Changes to a minibinder directed against a DUF3892 domain protein

The target was a DUF3892 domain-containing protein from Gammaproteobacteria, and the sequence used may represent a single domain of it. The binder was a helical minibinder of 90 residues.

Target sequence: MADRKVTKTGKGDGNVITKLCNSGEWWSPRSKDDAIDDIDSGRHSYYVMVGSSKVNIHVVNVGGKKHLRTDRDGKGKNNLEELPDC

Starting binder sequence: NLHGIHLTAKGKAIITEMIQDFIYAVRKGKADAYAVRRFVRHLRRFGRRNRVSRRLIRRFARRIRRLGRTNARGLERFLRALLLIFLFSQ

The site on the target combined an aromatic loop residue, Trp26, with polar and charged neighbours, including Arg4 and His44 on strands, Arg30 and Arg43 on loops, and Asp34 on a helix. The binder faced it with helices 1 and 2. All structures and binding outcomes described here were computed, and none was measured. Each trial altered the best design so far, called the baseline, beginning with the starting binder.

1. D21G with K30Q was predicted to render the binder far less potent at binding the target. Asp21, on binder helix 1, had formed salt bridges with target Arg4 and Arg43, hydrogen-bonded to His44 and rested against Trp26. Binder Lys30, in a loop, had only grazed target Asp37. The variant could not be placed reliably on the target. Removing a carboxylate from among basic residues was a plausible cause, although the two changes were not separated.

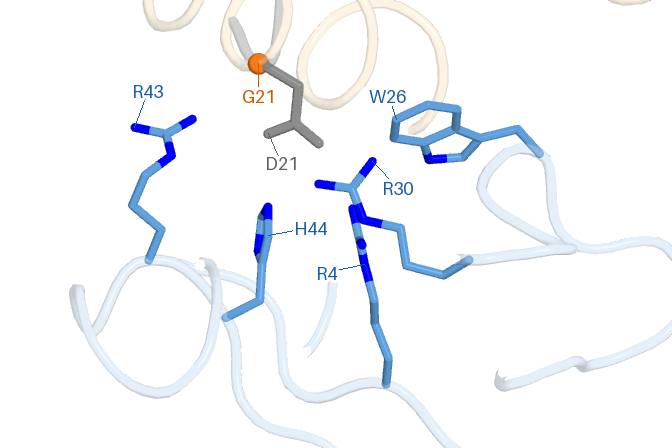
D21G laid onto the earlier pose, with the old side chain in gray, the new residue in orange, and target Arg4, Trp26, Arg43 and His44 in blue. Throughout, dashed lines are the polar contacts of just the one model drawn; only those that persist from model to model count as bonds in the text.

2. Compared with the baseline, D21Y with R49S gave much weaker predicted binding. Tyrosine put a bulky, neutral ring in place of the charge of binder Asp21, while serine shortened a helix 2 side chain that had hydrogen-bonded to the backbone of target Gly24. No dependable model of the complex emerged, which suggested that bulk at position 21 was no substitute for the carboxylate.

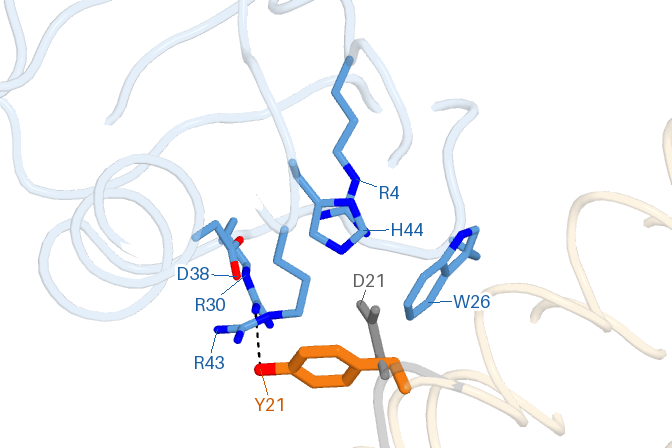
D21Y beside target Arg4, Trp26, Arg30, Arg43 and His44.

3. In terms of predicted binding, E17M with Y24F made the binder far inferior to the baseline. On binder helix 1, Met17 still lay against target Trp26 but lacked the glutamate's hydrogen bond to it and its salt bridge with Arg4. Phe24 kept the tyrosine's contact with target Arg43 and added Ser41. Binder Arg45 gained a hydrogen bond to the backbone of target Ser28, but binder Asp21 and His42 lost their packing with Trp26. This wider loosening around the tryptophan may have contributed.

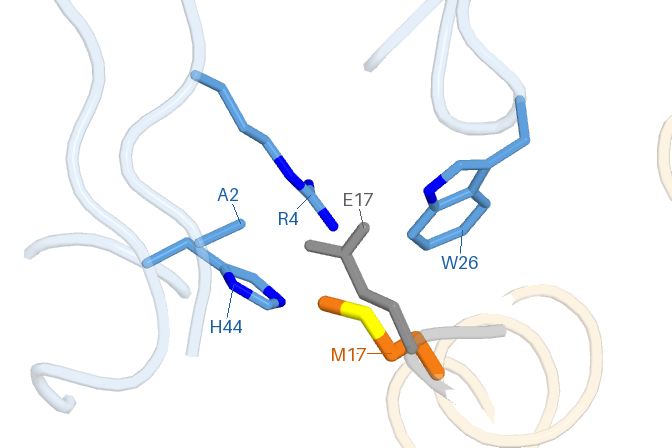
E17M beside target Ala2, Arg4, Trp26 and His44.

4. Introducing I14L and E17R greatly decreased the binder's predicted affinity. Both original helix 1 residues had touched target Trp26, and the variant had no trustworthy bound position. Leucine preserved the hydrophobic character of position 14, whereas arginine reversed a charge facing target Arg4, making repulsion a reasonable inference.

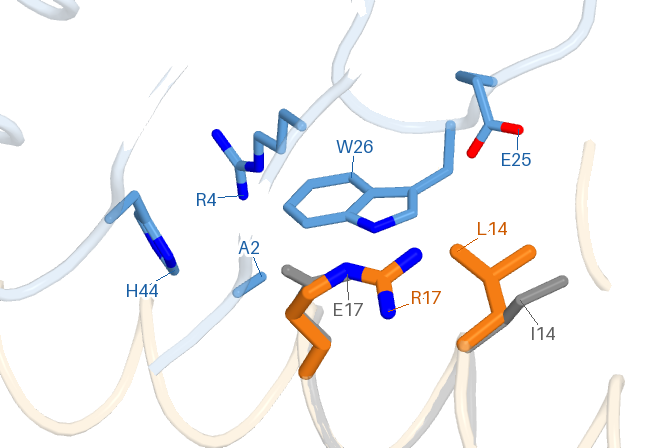
E17R and I14L laid onto the earlier pose, near target Arg4, Glu25 and Trp26.

5. D21G with Y24W was predicted to leave the binder much less potent. Glycine again removed the side chain that engaged target Arg4, Arg43 and His44, and tryptophan enlarged the ring beside Arg43. The complex was too uncertain to interpret, but the resemblance to trial 1 pointed toward the loss of binder Asp21.

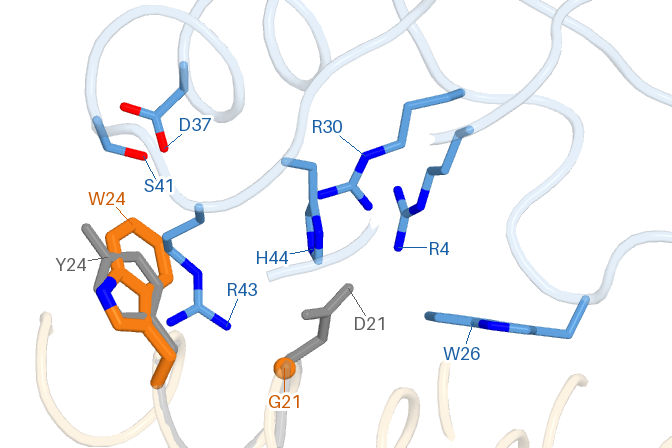
D21G and Y24W laid onto the earlier pose, near target Arg4, Trp26, Arg43 and His44.

6. Against the baseline, E17M with H42W was far weaker in computed binding. Binder Glu17 and His42 had met target Trp26 from helices 1 and 2, respectively. With both replaced, no convincing bound arrangement was found. Greater hydrophobicity around a tryptophan apparently did not ensure a better fit.

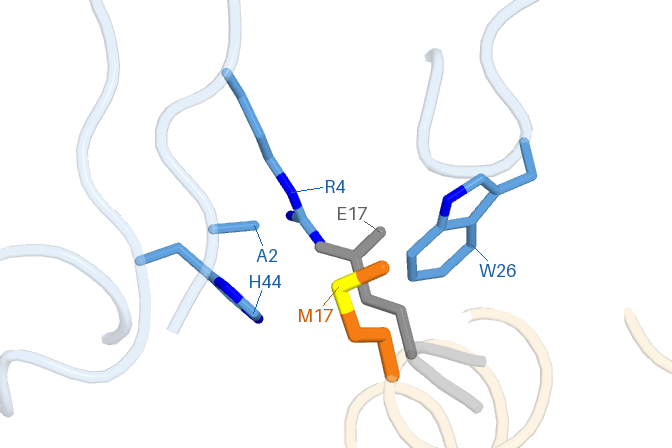
E17M with target Ala2, Arg4, Trp26 and His44.

7. For binding the target, L43F with F88N was predicted to put the binder on par with the baseline. Neither position 43 on helix 2 nor position 88 on helix 4 made a persistent target contact before or after, consistent with the neutral result. The starting design remained the baseline.

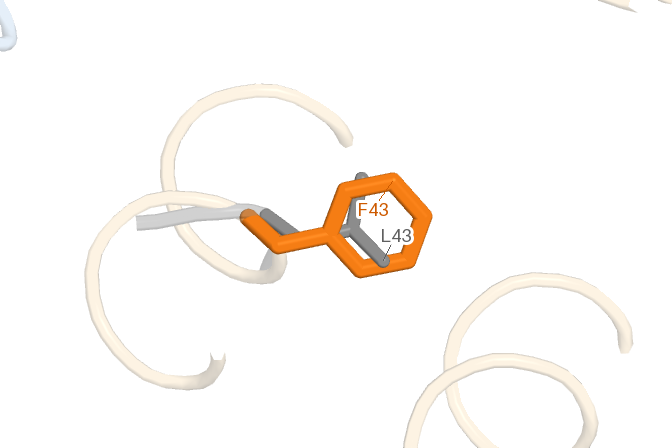
L43F, with no target residue near enough to be drawn.

8. Introducing Y24V and K28Q increased the predicted affinity. On binder helix 1, the smaller Val24 preserved the contact with target Arg43, and Gln28 hydrogen-bonded to target Asp37, where the lysine had held no lasting contact. Binder Arg38 was no longer close to the like charge of target Arg30, although binder Asp21 now lay near target Asp38. Less bulk at position 24 may have let position 28 reach its acidic partner, but neither change was tested alone. Both were carried forward.

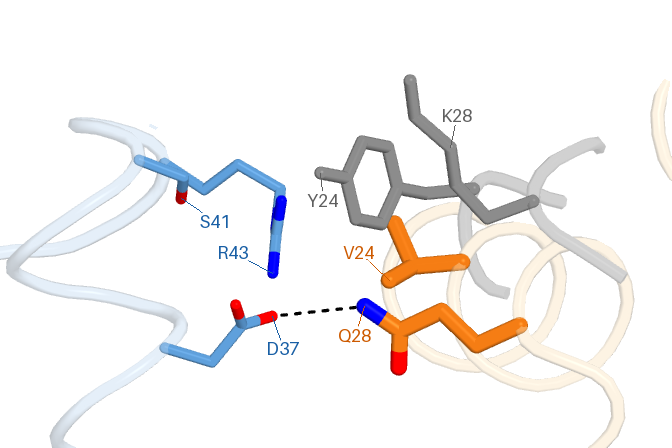
Y24V and K28Q beside target Asp37, Ser41 and Arg43.

9. E17D with R49S rendered the binder far less potent in the prediction. Asp17 retained the salt bridge to target Arg4 and the hydrogen bond to Trp26, but the shorter side chain no longer reached Ala2. Binder Ile14 also lost contact with Trp26, and Ser49 lacked the arginine's glancing contact with target Gly24. These modest losses did not fully explain so large a drop.

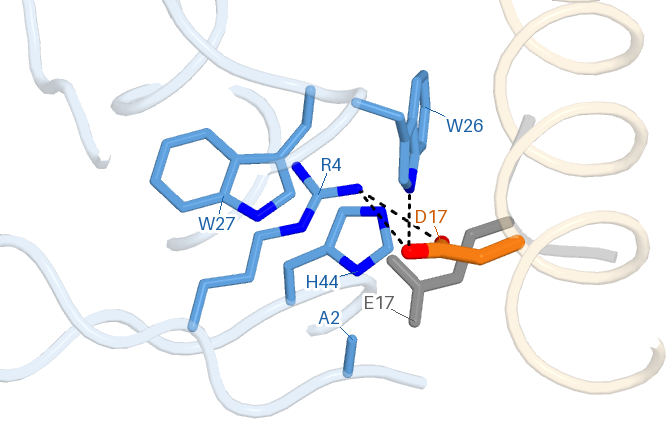
E17D beside target Ala2, Arg4, Trp26 and Trp27.

10. Relative to the baseline, V24Y with A25L gave weaker predicted binding. The restored tyrosine still met target Arg43, and its helix 1 neighbour at position 25 stayed out of regular contact. However, binder Gln28 lost its hydrogen bond to target Asp37. Binder Arg38 traded a backbone hydrogen bond with target Pro29 for a salt bridge with Asp34, moving back near Arg30. This fitted the idea that a compact residue 24 helped position 28 engage, though Leu25 could have played a part.

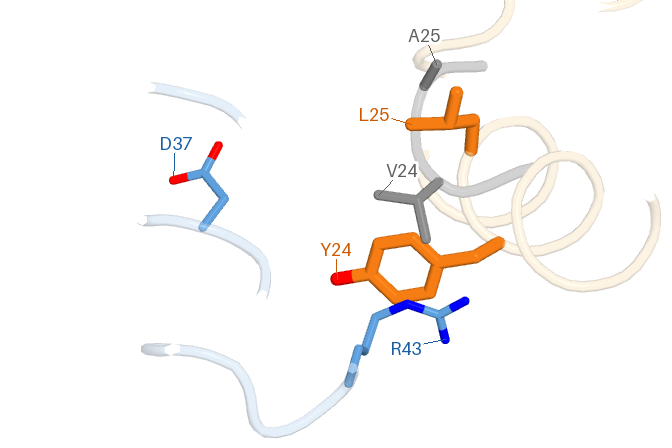
V24Y and A25L beside target Asp37 and Arg43.

11. In terms of modelled binding, I14M with E17T left the binder level with the baseline. Met14 maintained contact with target Trp26, while Thr17 gave up the glutamate's contacts and settled against target His44. Binder Arg38 shifted its hydrogen bonding from the backbone of target Pro29 to that of Trp26 and Ser28, possibly in compensation. The salt bridge from position 17 was thus dispensable in this pairing. Neither change was kept.

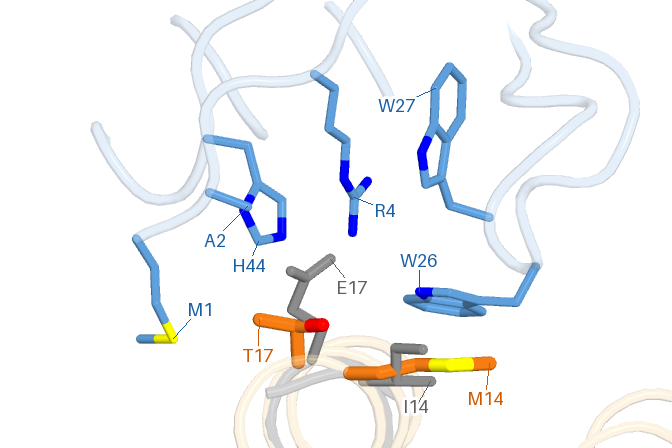
E17T and I14M beside target Ala2, Arg4, Trp26 and His44.

12. Introducing D21N and R38M sharply decreased the computed affinity. In this baseline, binder Asp21 bridged target Arg4 and Arg30, and Arg38 on helix 2 hydrogen-bonded to the backbone of target Pro29. Asparagine kept the aspartate's size without its charge, and the methionine side chain could not donate a hydrogen bond. Either loss might explain why the variant found no well-defined position on the target.

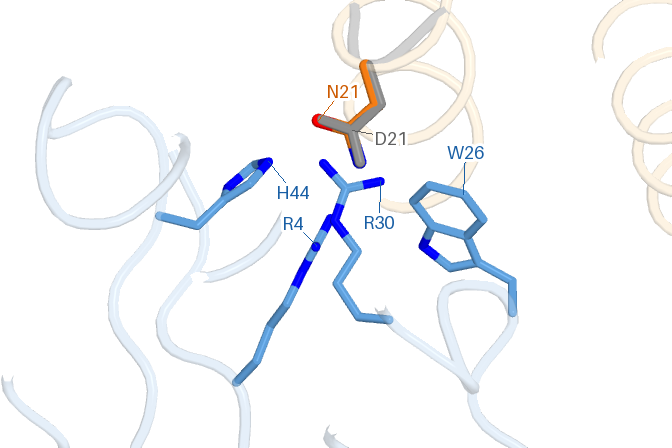
D21N laid onto the earlier pose, near target Arg4, Trp26, Arg30 and His44.

13. M18Y with D21S was predicted to make the binder far less potent. A rigid ring replaced the flexible helix 1 methionine lying against target Trp26, and serine offered no charge to target Arg4 and Arg30. The bound arrangement was again uncertain, as with the other replacements of Asp21, although crowding by Tyr18 was also possible.

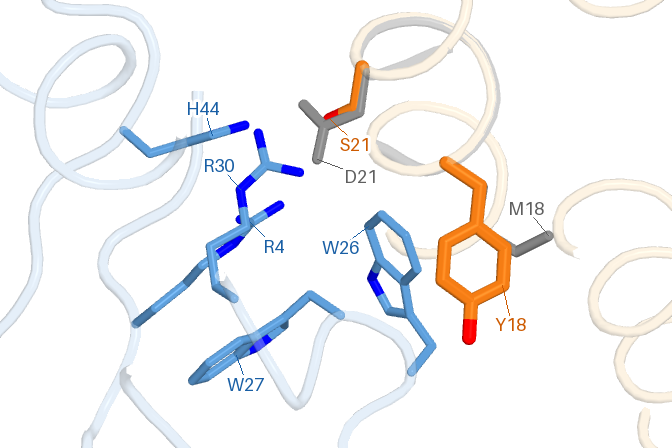
D21S and M18Y laid onto the earlier pose, near target Arg4, Trp26, Arg30 and His44.

14. Set against the baseline, E17M with R38K was much weaker in predicted binding. Methionine could not reproduce the polar contacts of binder Glu17 with target Arg4 and Trp26. Lysine kept the charge of binder Arg38 but lacked its broad guanidinium group, which is well suited to backbone carbonyls. Without a reliable complex, the effects could not be apportioned.

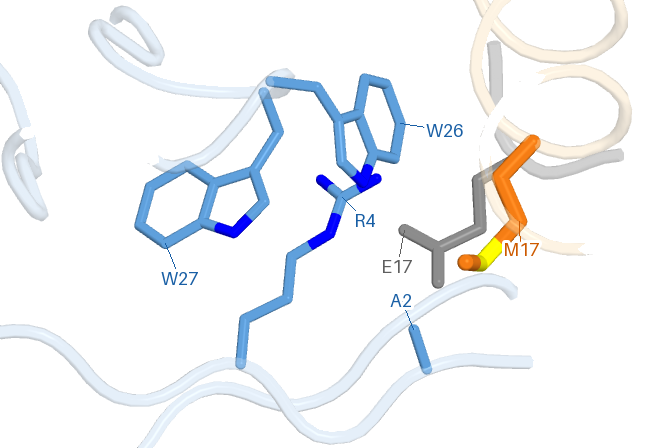
E17M near target Ala2, Arg4, Trp26 and Trp27.

15. For binding the target, N1S with H42N was predicted to make the binder superior to the baseline. Binder His42 had only brushed target Trp26, whereas Asn42 hydrogen-bonded to its backbone. Binder Asp21 gained packing against target His44, as did binder Arg38 against Pro29, although binder Glu17 lost its hydrogen bond to Trp26. Position 1 had no lasting target contact in either form, so the small amide at 42 was the likelier contributor, though it was not isolated. Both changes entered the baseline.

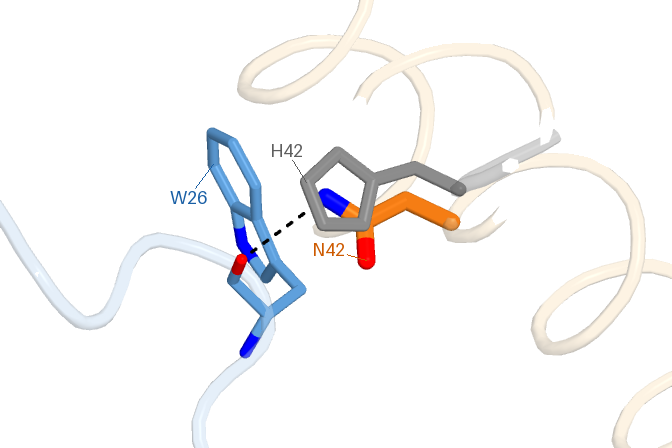
H42N beside target Trp26.

16. Introducing Q28K and I85L left the predicted affinity essentially unchanged. Lys28 replaced the hydrogen bond to target Asp37 with a salt bridge but also brought positive charge near target Arg43, and the effects may have cancelled. Position 85 on helix 4 remained outside the interface. The baseline was retained.

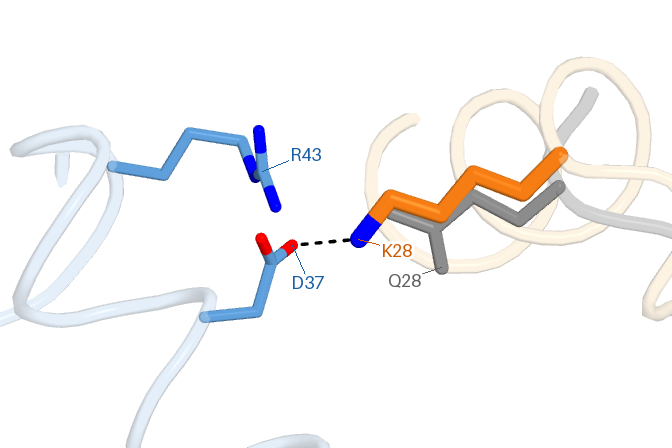
Q28K beside target Asp37 and Arg43.

17. T16E with A33R rendered the binder far less potent by computation. Neither Thr16 on helix 1 nor Ala33 on helix 2 had consistently touched the target, yet the variant could not be positioned with confidence. The contacts did not explain this result.

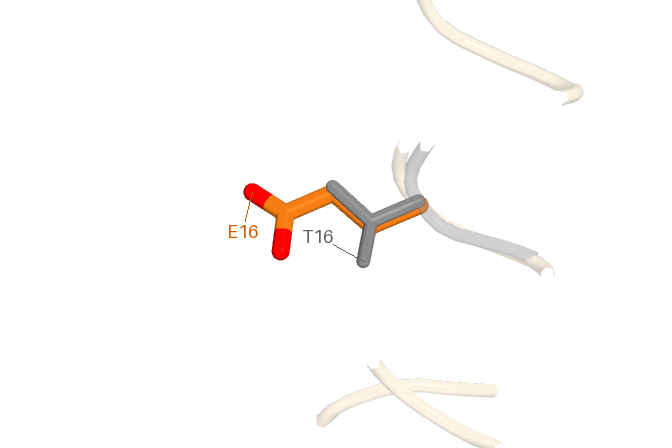
T16E laid onto the earlier pose, with no target residue close enough to show.

18. Compared with the baseline, E17L with K30R gave far weaker modelled binding. Binder Glu17 had paired with target Arg4 while lying against Ala2 and Trp26, and the binder's loop residue Lys30 had paired with target Asp34. No credible complex was obtained. Leucine removed a charge whereas arginine conserved one, so position 17 was the more probable source of the loss.

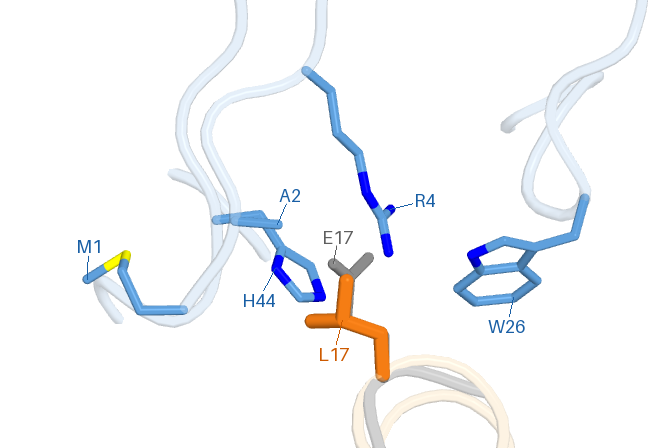
E17L laid onto the earlier pose, near target Ala2, Arg4, Trp26 and His44.

The best design overall came from trial 15 and carried N1S, Y24V, K28Q and H42N. It was predicted to bind far better than the starting design, and its interface was modelled with confidence.

Final binder sequence: SLHGIHLTAKGKAIITEMIQDFIVAVRQGKADAYAVRRFVRNLRRFGRRNRVSRRLIRRFARRIRRLGRTNARGLERFLRALLLIFLFSQ

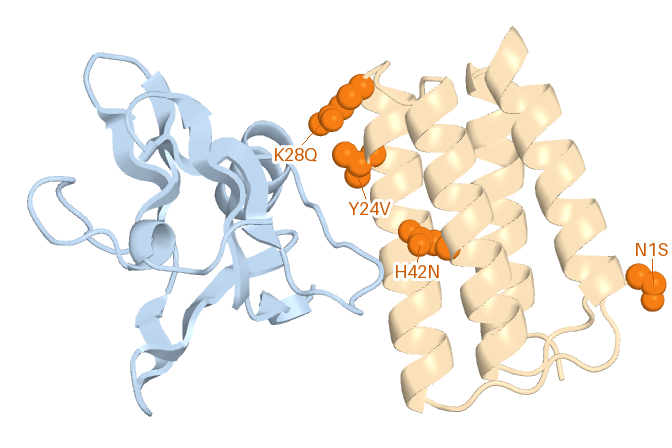
The final complex, with the target in pale blue, the binder in pale orange, and side chains that differ from the start as orange spheres.

The predictions favored a binder that surrounded target Trp26 while satisfying the charges nearby. On binder helix 1, this meant an aspartate at 21 for target Arg4, Arg30 and His44, a methionine at 18 against Trp26, and a glutamate at 17 reaching Ala2 and Arg4, although threonine was tolerated there alongside Met14. Further along, they favored a compact valine at 24 against target Arg43, glutamine or lysine at 28 for Asp37, and a loop lysine at 30 for Asp34. On binder helix 2, Arg38 and Asn42 supplied hydrogen bonds to the target backbone from Trp26 to Pro29.

Because the changes came in pairs, the preferences at single positions remained inferences. The predictions argued most consistently against replacing binder Asp21 and against placing methionine or leucine at 17. They also disfavored variants with arginine or aspartate at 17, a large aromatic ring at 24, a replacement for Arg38, or new charges at 16 and 33 together.